Target, a DUF1579 domain-containing protein from Enteractinococcus helveticum: MRNEFLEKFGVLIGHWDMMLSDAWFLEPRDTEVQGAATFEWIRDAFIGMRSQLGGEPSYDLMIGYSDARQSYIALYHDERGVSRVFNMTFEGATWNLWRDDPDFYQRFIADVRGEEIAGRWEASEDQGKTWRKDYDLTFRRTVEH

Starting antibody Fv: VH: EVQLQQSGAELVKPGASVKLSCTASGFTYDIQITHWVKQRPEQGLEWIGRIVANFGNIKYDPKFQGKATITADTSSNSAYLQLSSLTSEDTAVYYCSRPPGDFGLKYWGQGTLVTVSA VL: DIQMTQSPSSLSASLGGKVTITCKASQDIDSELAWYQHKPGKGPRLLIHYASTLAPGIPSRFSGSGSGRDYSFSISNLEPEDIATYYCLQEYSGYTFGGGTKLEIK

This is the structural model for those sequences.
């Protein structure tokens, strides 16, 4: 039986073309990096996401509901072996992930519109007083024949 | 805290190649940018180039094009500088450096002395 | 490519005094310029970024100013630990160090 707490995230399920753009750290500044992401139900209990950028693994998410916290979380893993716990909301068309951990604060802010997710990753090194956009990250649903 | 640990001093012959390493610890920021800087006592500091390890995005100073090759390994949080066709002009201390997000080159390694001697 | 002309190449000054170092870029670099202190046997130390912003933990006796192509760096109330070589670095397009200024205290 599918986890009812996660039904509103069902709009994410499927295959997506990803594009990283407007990254302050790439040269030339208009450099774009293509990638892909797949969101799928895991045993009807969780939503898993796998991704790649530039043909290399990027990050993975395991999305769930925490009964103890009464809130959504996303477990983040990447190729470095880094593990992170993001808080997550999806209200209206706005999908947010954030963490306020001791190393730095980090957030993803996105607008989800059927065929497109238009988001950005931001970081704060002063505990949320100021934020810098690291890059835009857009997802476009893969066209089927 | 953030530390950049560089590989040890090198004594090498002219015409050889050397590969230097720089490994970050305490640095968990997602964007891994490493710069390499050459320091000769009489010539000051020279920027060699930088790599964004996440995407293999590399830029060199034109003076080091063909001399230097910068690579990285995101899984080990490491970057490398290879110097080829060594001459006495390549005898120097080589530093790696990483920016934080919005500040210049804040974190620096201890430097690696390369001595090119016949 | 952007060239940086740093002046003077050396300075001698008294304790408690003030010195000023300049860097001129070959083109407008939009204040994307940093200042570094370098002492023998240590890695460079960031003093100022974006032309005028003090790095965390840097005393206010260090200062920077300028825009466009012309930038200045000053140290007031000189102390013995200020004996070092100082460099500007443009970060607008690629990265280019100035030639350096060796500061001595007499």

The target site combines strand residues, including Leu20, Val33, Leu53, Arg84, Gln106, Arg132 and Asp134, with loop residues, including Trp24 to Glu27, Arg80, Phe104 and Glu125. H: and L: mark the antibody's heavy and light chains, each numbered sequentially, and unprefixed residues are the target's. All structures and outcomes here are computed, not measured. Each round mutates the incumbent, the best design so far.

Problem: What happens to binding with H:Tyr29 to Asn in CDR-H1 and H:Phe55 to Tyr in CDR-H2?

Solution: It is predicted to go down. H:Asn29 keeps the backbone hydrogen bond to Arg80 but loses tyrosine's packing on Phe104 and hydrogen bonds to Arg132 and Asp134. H:Tyr55 gives up Leu26, and its hydroxyl may suit this greasy patch poorly. Either mutation could be responsible.

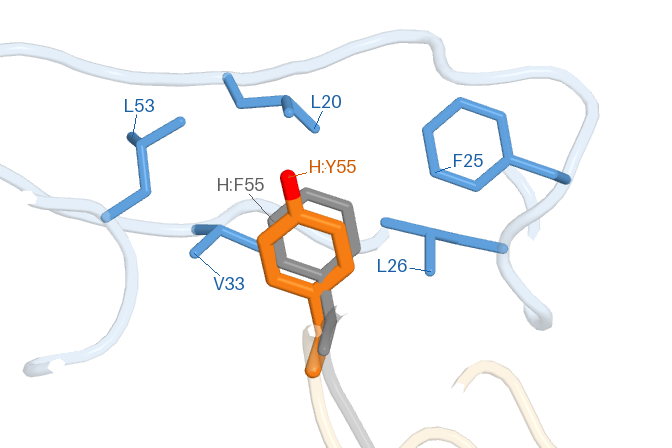
H:Phe55 to Tyr beside Leu20, Phe25, Leu26, Val33 and Leu53, with the old side chain gray, the new one orange and the target blue. These views use one predicted model apiece and draw its polar contacts as dashes; a bond that most other predictions lack is treated as absent in the text.

Problem: Is H:Gln32 to Asp in CDR-H1, with H:Lys59 to Asn in CDR-H2, an improvement?

Solution: No, it is predicted to be on par, and the incumbent stays. H:Gln32 only grazes Arg80, so little is lost there. Position H:59 trades a salt bridge with Glu27 for a hydrogen bond to its backbone, perhaps an even exchange.

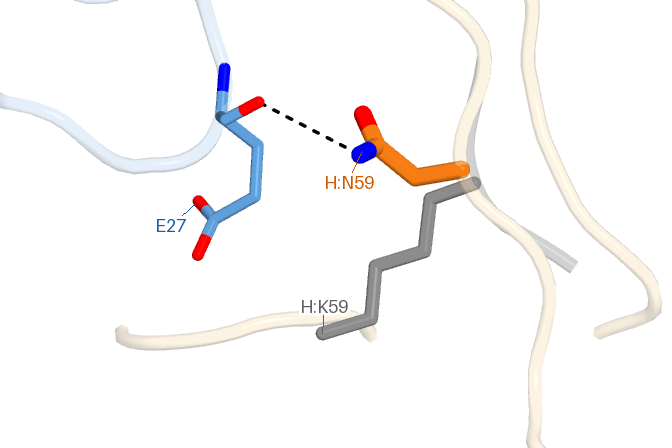
H:Lys59 to Asn beside Glu27.

Problem: Is the variant with H:Gly101 to Ile and H:Lys106 to Arg, both in CDR-H3, going to bind worse?

Solution: No, it is predicted to bind better and becomes the incumbent. Where glycine hardly reaches the target, isoleucine rests against Phe104, Ala123 and Glu125, with a backbone hydrogen bond to Arg132. H:Arg106 forms a salt bridge with Glu125 that lysine lacks. Added burial and charge pairing could both contribute.

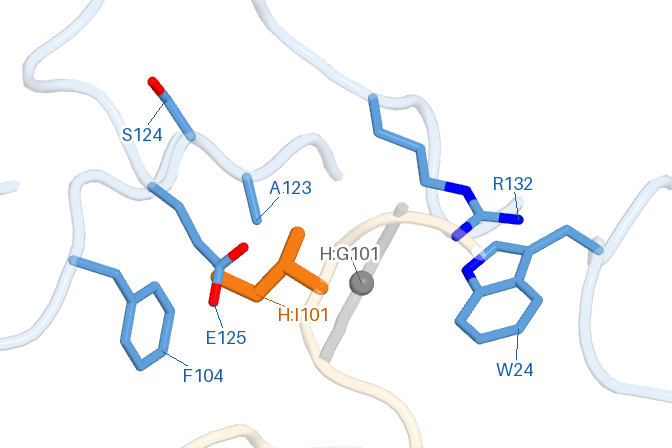
H:Gly101 to Ile near Phe104, Ala123, Glu125 and Arg132.

Problem: Is H:Arg50 to His in CDR-H2 likely to strengthen binding?

Solution: No, it probably weakens it. Arginine only brushes Phe25, Leu26 and Glu27, and histidine still brushes Phe25 and Glu27, so the contacts explain little. Losing positive charge near Glu27 is one possible cause.

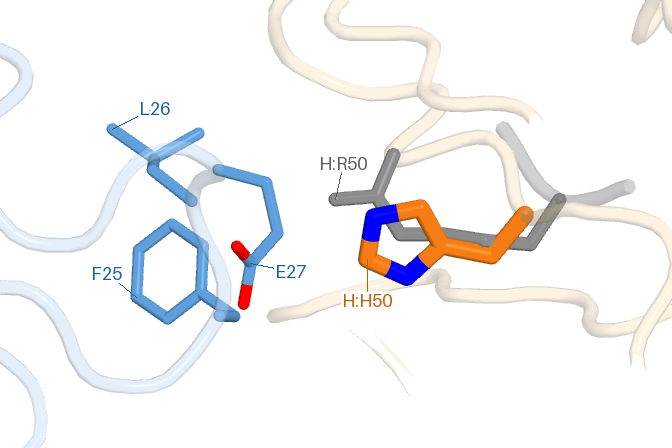
H:Arg50 to His beside Phe25, Leu26 and Glu27.

Problem: Is binding preserved with H:Asp30 to Trp and H:Gln32 to Glu in CDR-H1?

Solution: No, predicted binding is reduced. H:Asp30, though close to the like-charged Asp78, forms salt bridges with Arg80 and Arg84 and a hydrogen bond with Gln106. Tryptophan replaces these with packing on Tyr135, probably a poor trade. Position H:32 remains marginal.

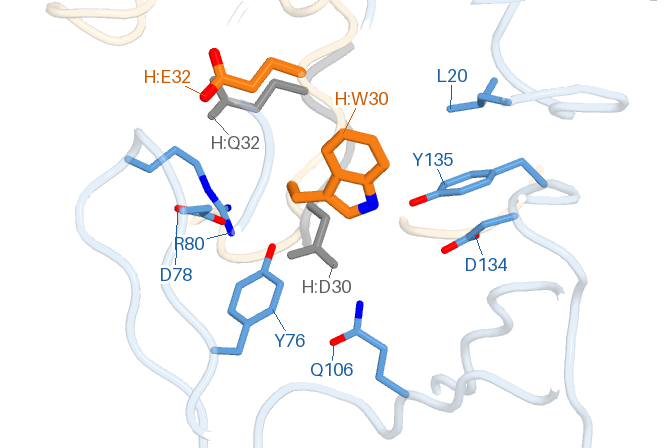
H:Asp30 to Trp and H:Gln32 to Glu near Asp78, Arg80, Gln106 and Tyr135.

Problem: What happens to binding with H:Asn57 to Gln in CDR-H2?

Solution: It likely goes up, and this variant becomes the incumbent. Glutamine keeps the contact with Leu26 and the hydrogen bond to Glu27's backbone, and its extra length appears to let it pack against Glu27 too. H:Arg50 gains a salt bridge with Glu27, although light-chain backbone hydrogen bonds to Arg29 disappear.

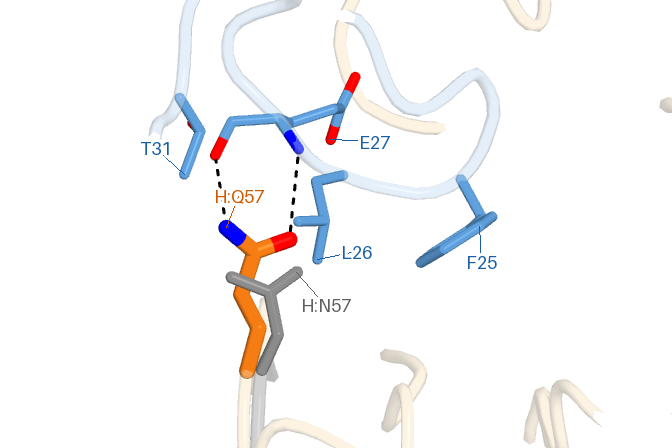
H:Asn57 to Gln beside Leu26 and Glu27.

Problem: Does H:Asp30 to Asn, with H:Asp102 to Val in CDR-H3, improve on the incumbent?

Solution: No, it is a predicted step backward. H:Asn30 hydrogen-bonds to Tyr76, Arg80 and Arg84 but cannot form salt bridges. H:Val102 gives up aspartate's packing and salt bridge with Arg132 for a backbone hydrogen bond to Glu125. Removing acids that face arginines plausibly accounts for the decline.

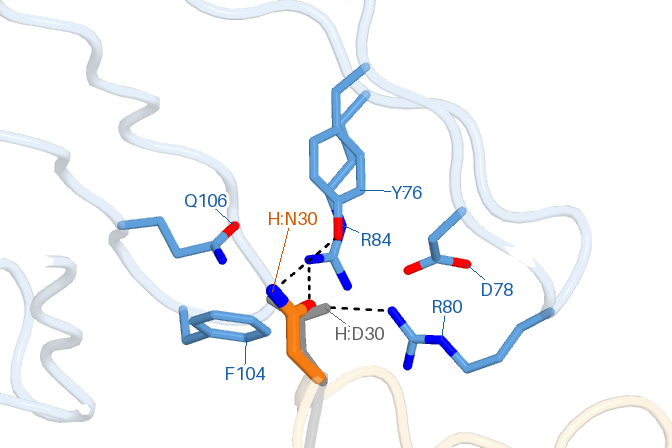
H:Asp30 to Asn near Tyr76, Arg80 and Arg84.

Problem: Will H:Tyr29 to Arg with H:Arg106 to Asn bind worse?

Solution: Yes, worse, by prediction. H:Arg29 still lies against Phe104 and forms a salt bridge with Asp134, but loses the hydrogen bond that tyrosine now makes to Trp24. H:Asn106 loses the salt bridge to Glu125, and H:Asp102 lets go of Arg132. The new charge pair apparently cannot cover these losses.

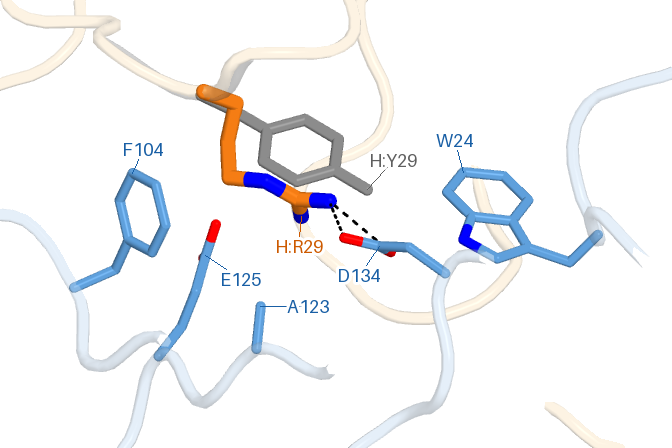
H:Tyr29 to Arg near Trp24, Phe104 and Asp134.

Problem: Is H:Asp30 to Asn with H:Ile101 to Arg likely to strengthen binding?

Solution: No, it probably weakens it. H:Asn30 again offers only hydrogen bonds in place of salt bridges. H:Arg101 packs against Ala123 and Glu125 without pairing with that acid, loses Ser124, and shifts a backbone hydrogen bond from Trp24 to Arg132. The neighboring H:Asp102 and H:Phe103 also lose packing, suggesting an unsettled loop.

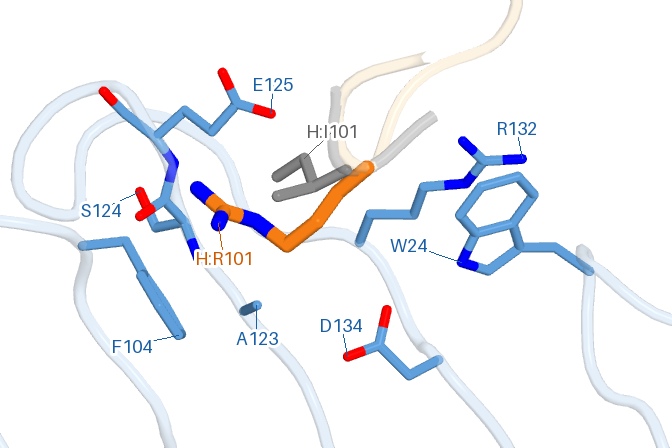
H:Ile101 to Arg near Trp24, Ala123, Ser124, Glu125 and Arg132.

Problem: Is binding preserved with H:Gln57 to Arg and H:Arg106 to Lys?

Solution: No, the predicted reduction is large. H:Arg57 keeps Leu26 but loses glutamine's packing and hydrogen bond at Glu27. H:Lys106 fails to engage Glu125, which now has the like-charged H:Asp102 nearby. Positive charge alone seems insufficient here without the right shape.

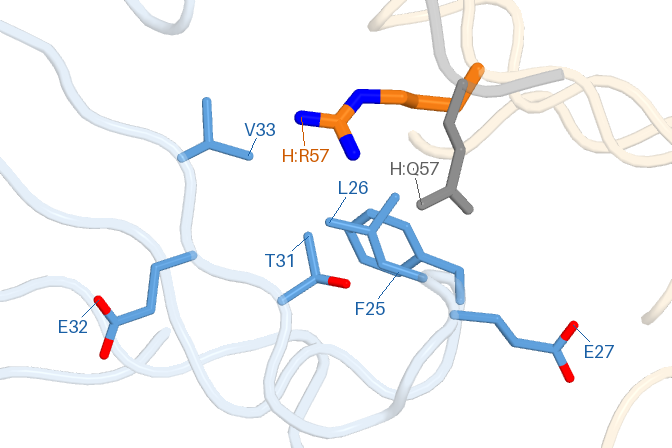
H:Gln57 to Arg beside Leu26 and Glu27.

Problem: What happens to binding with H:Tyr29 to Ala and H:Asp30 to Ile?

Solution: It likely falls sharply. Alanine retains only the backbone hydrogen bond to Arg80, abandoning Trp24, Phe104 and Asp134. Isoleucine leans on Tyr76 but cannot pair with Arg80, Arg84 or Gln106. Together they strip away much of CDR-H1's apparent grip.

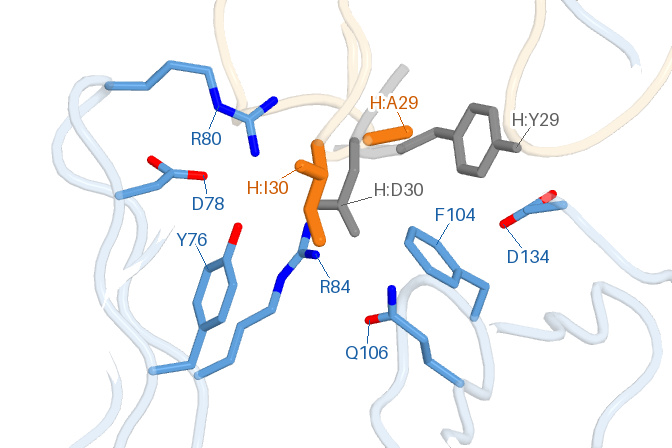
H:Tyr29 to Ala and H:Asp30 to Ile near Tyr76, Arg80, Arg84, Phe104 and Asp134.

Problem: Is H:Pro99 to Asp with H:Tyr107 to Ala, both in CDR-H3, an improvement?

Solution: No, it is predicted to be a long step backward. Aspartate loses proline's packing against Trp24, and alanine loses tyrosine's faint contact with Glu125. H:Tyr29 also loses its hydrogen bond to Trp24 and packing on Asp134. The direct losses look modest for such a drop, so the original residues may help shape the loop.

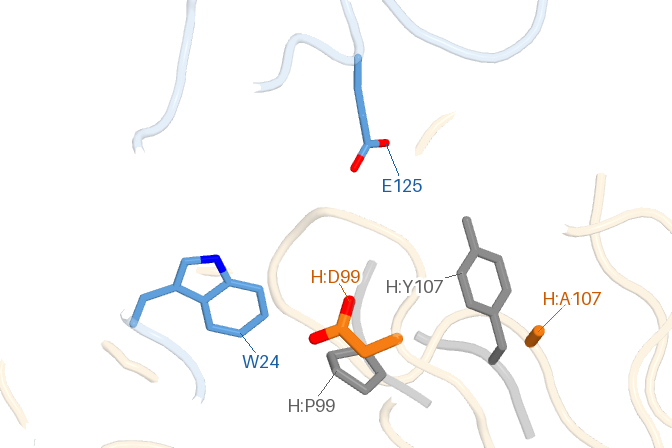
H:Pro99 to Asp and H:Tyr107 to Ala near Trp24 and Glu125.

Problem: Is the variant with H:Asp30 to Glu and L:Glu32 to Tyr in CDR-L1 going to bind worse?

Solution: No, it is expected to bind better and becomes the incumbent. H:Glu30 keeps the Arg84 salt bridge and Gln106 hydrogen bond, loses the Arg80 bridge, and sits near the like-charged Asp134 instead of Asp78. L:Tyr32 gives up a salt bridge with Arg29 and scarcely meets it. These contacts do not explain the gain, and neither mutation can be credited alone.

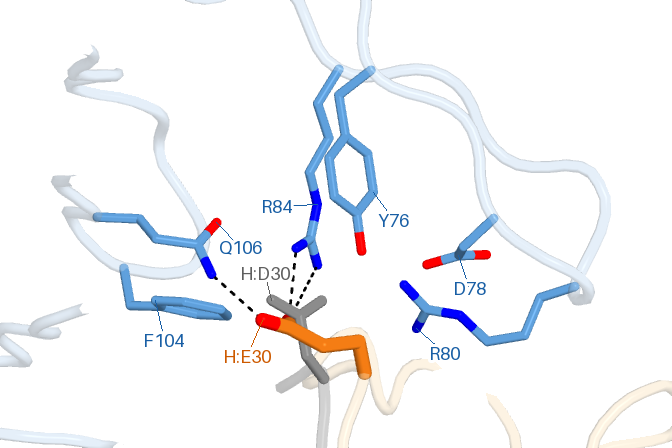
H:Asp30 to Glu near Asp78, Arg80, Arg84 and Gln106.

Problem: Is H:Tyr29 to Phe with H:Ile101 to Leu likely to strengthen binding?

Solution: No, it probably weakens it greatly. Lacking the hydroxyl, H:Phe29 keeps Phe104 and the backbone bond to Arg80 but loses hydrogen bonds and packing with Trp24 and Asp134. H:Leu101 retains Phe104 and Glu125, adding a backbone hydrogen bond to the latter, but loses Ala123 and Ser124. The hydroxyl, isoleucine's branching or both may matter.

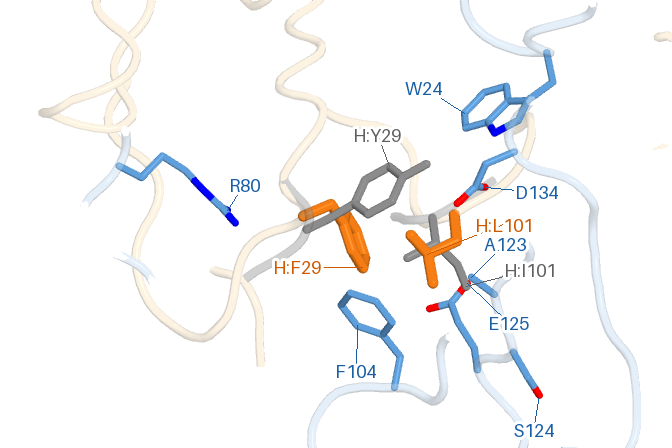
H:Tyr29 to Phe and H:Ile101 to Leu near Trp24, Phe104, Ala123, Ser124 and Asp134.

The best design comes from round 13 and carries H:Asp30 to Glu, H:Asn57 to Gln, H:Gly101 to Ile, H:Lys106 to Arg and L:Glu32 to Tyr. It is predicted to bind far better than the start, with a confidently modelled interface.

Final sequence: VH: EVQLQQSGAELVKPGASVKLSCTASGFTYEIQITHWVKQRPEQGLEWIGRIVANFGQIKYDPKFQGKATITADTSSNSAYLQLSSLTSEDTAVYYCSRPPIDFGLRYWGQGTLVTVSA VL: DIQMTQSPSSLSASLGGKVTITCKASQDIDSYLAWYQHKPGKGPRLLIHYASTLAPGIPSRFSGSGSGRDYSFSISNLEPEDIATYYCLQEYSGYTFGGGTKLEIK

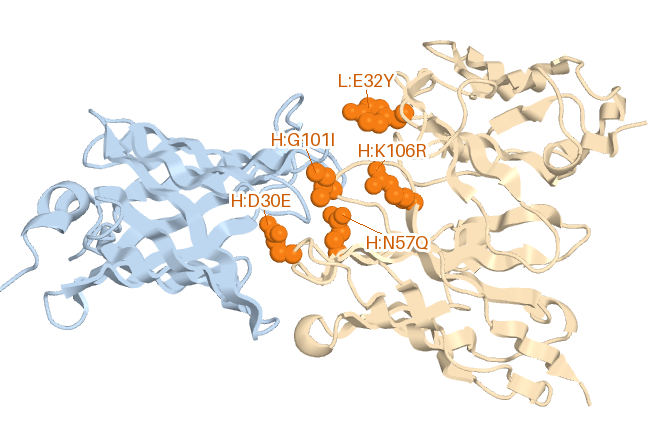
The final complex, with the target pale blue, the antibody pale orange and the mutated side chains as orange spheres.

The predictions favor a heavy chain that covers the target's hydrophobic surface: H:Phe55 against Leu20, Phe25, Leu26, Val33 and Leu53, H:Pro99 against Trp24, and H:Ile101 against Phe104 and Ala123 to Glu125. At H:29 they favor tyrosine, which both packs and hydrogen-bonds to Trp24 and Asp134. Around these, they favor matched polar partners: an acid at H:30 for Arg84, H:Asp102 for Arg132, H:Arg106 for Glu125, and H:Arg50 and H:Gln57 for Glu27.

They disfavor neutralizing those charges, replacing H:Tyr29, putting arginine at H:57 or H:101, and disturbing H:Pro99 and H:Tyr107. Only the preferences at H:50 and H:57 draw on single mutations, and the rest are inferred from pairs and modelled contacts.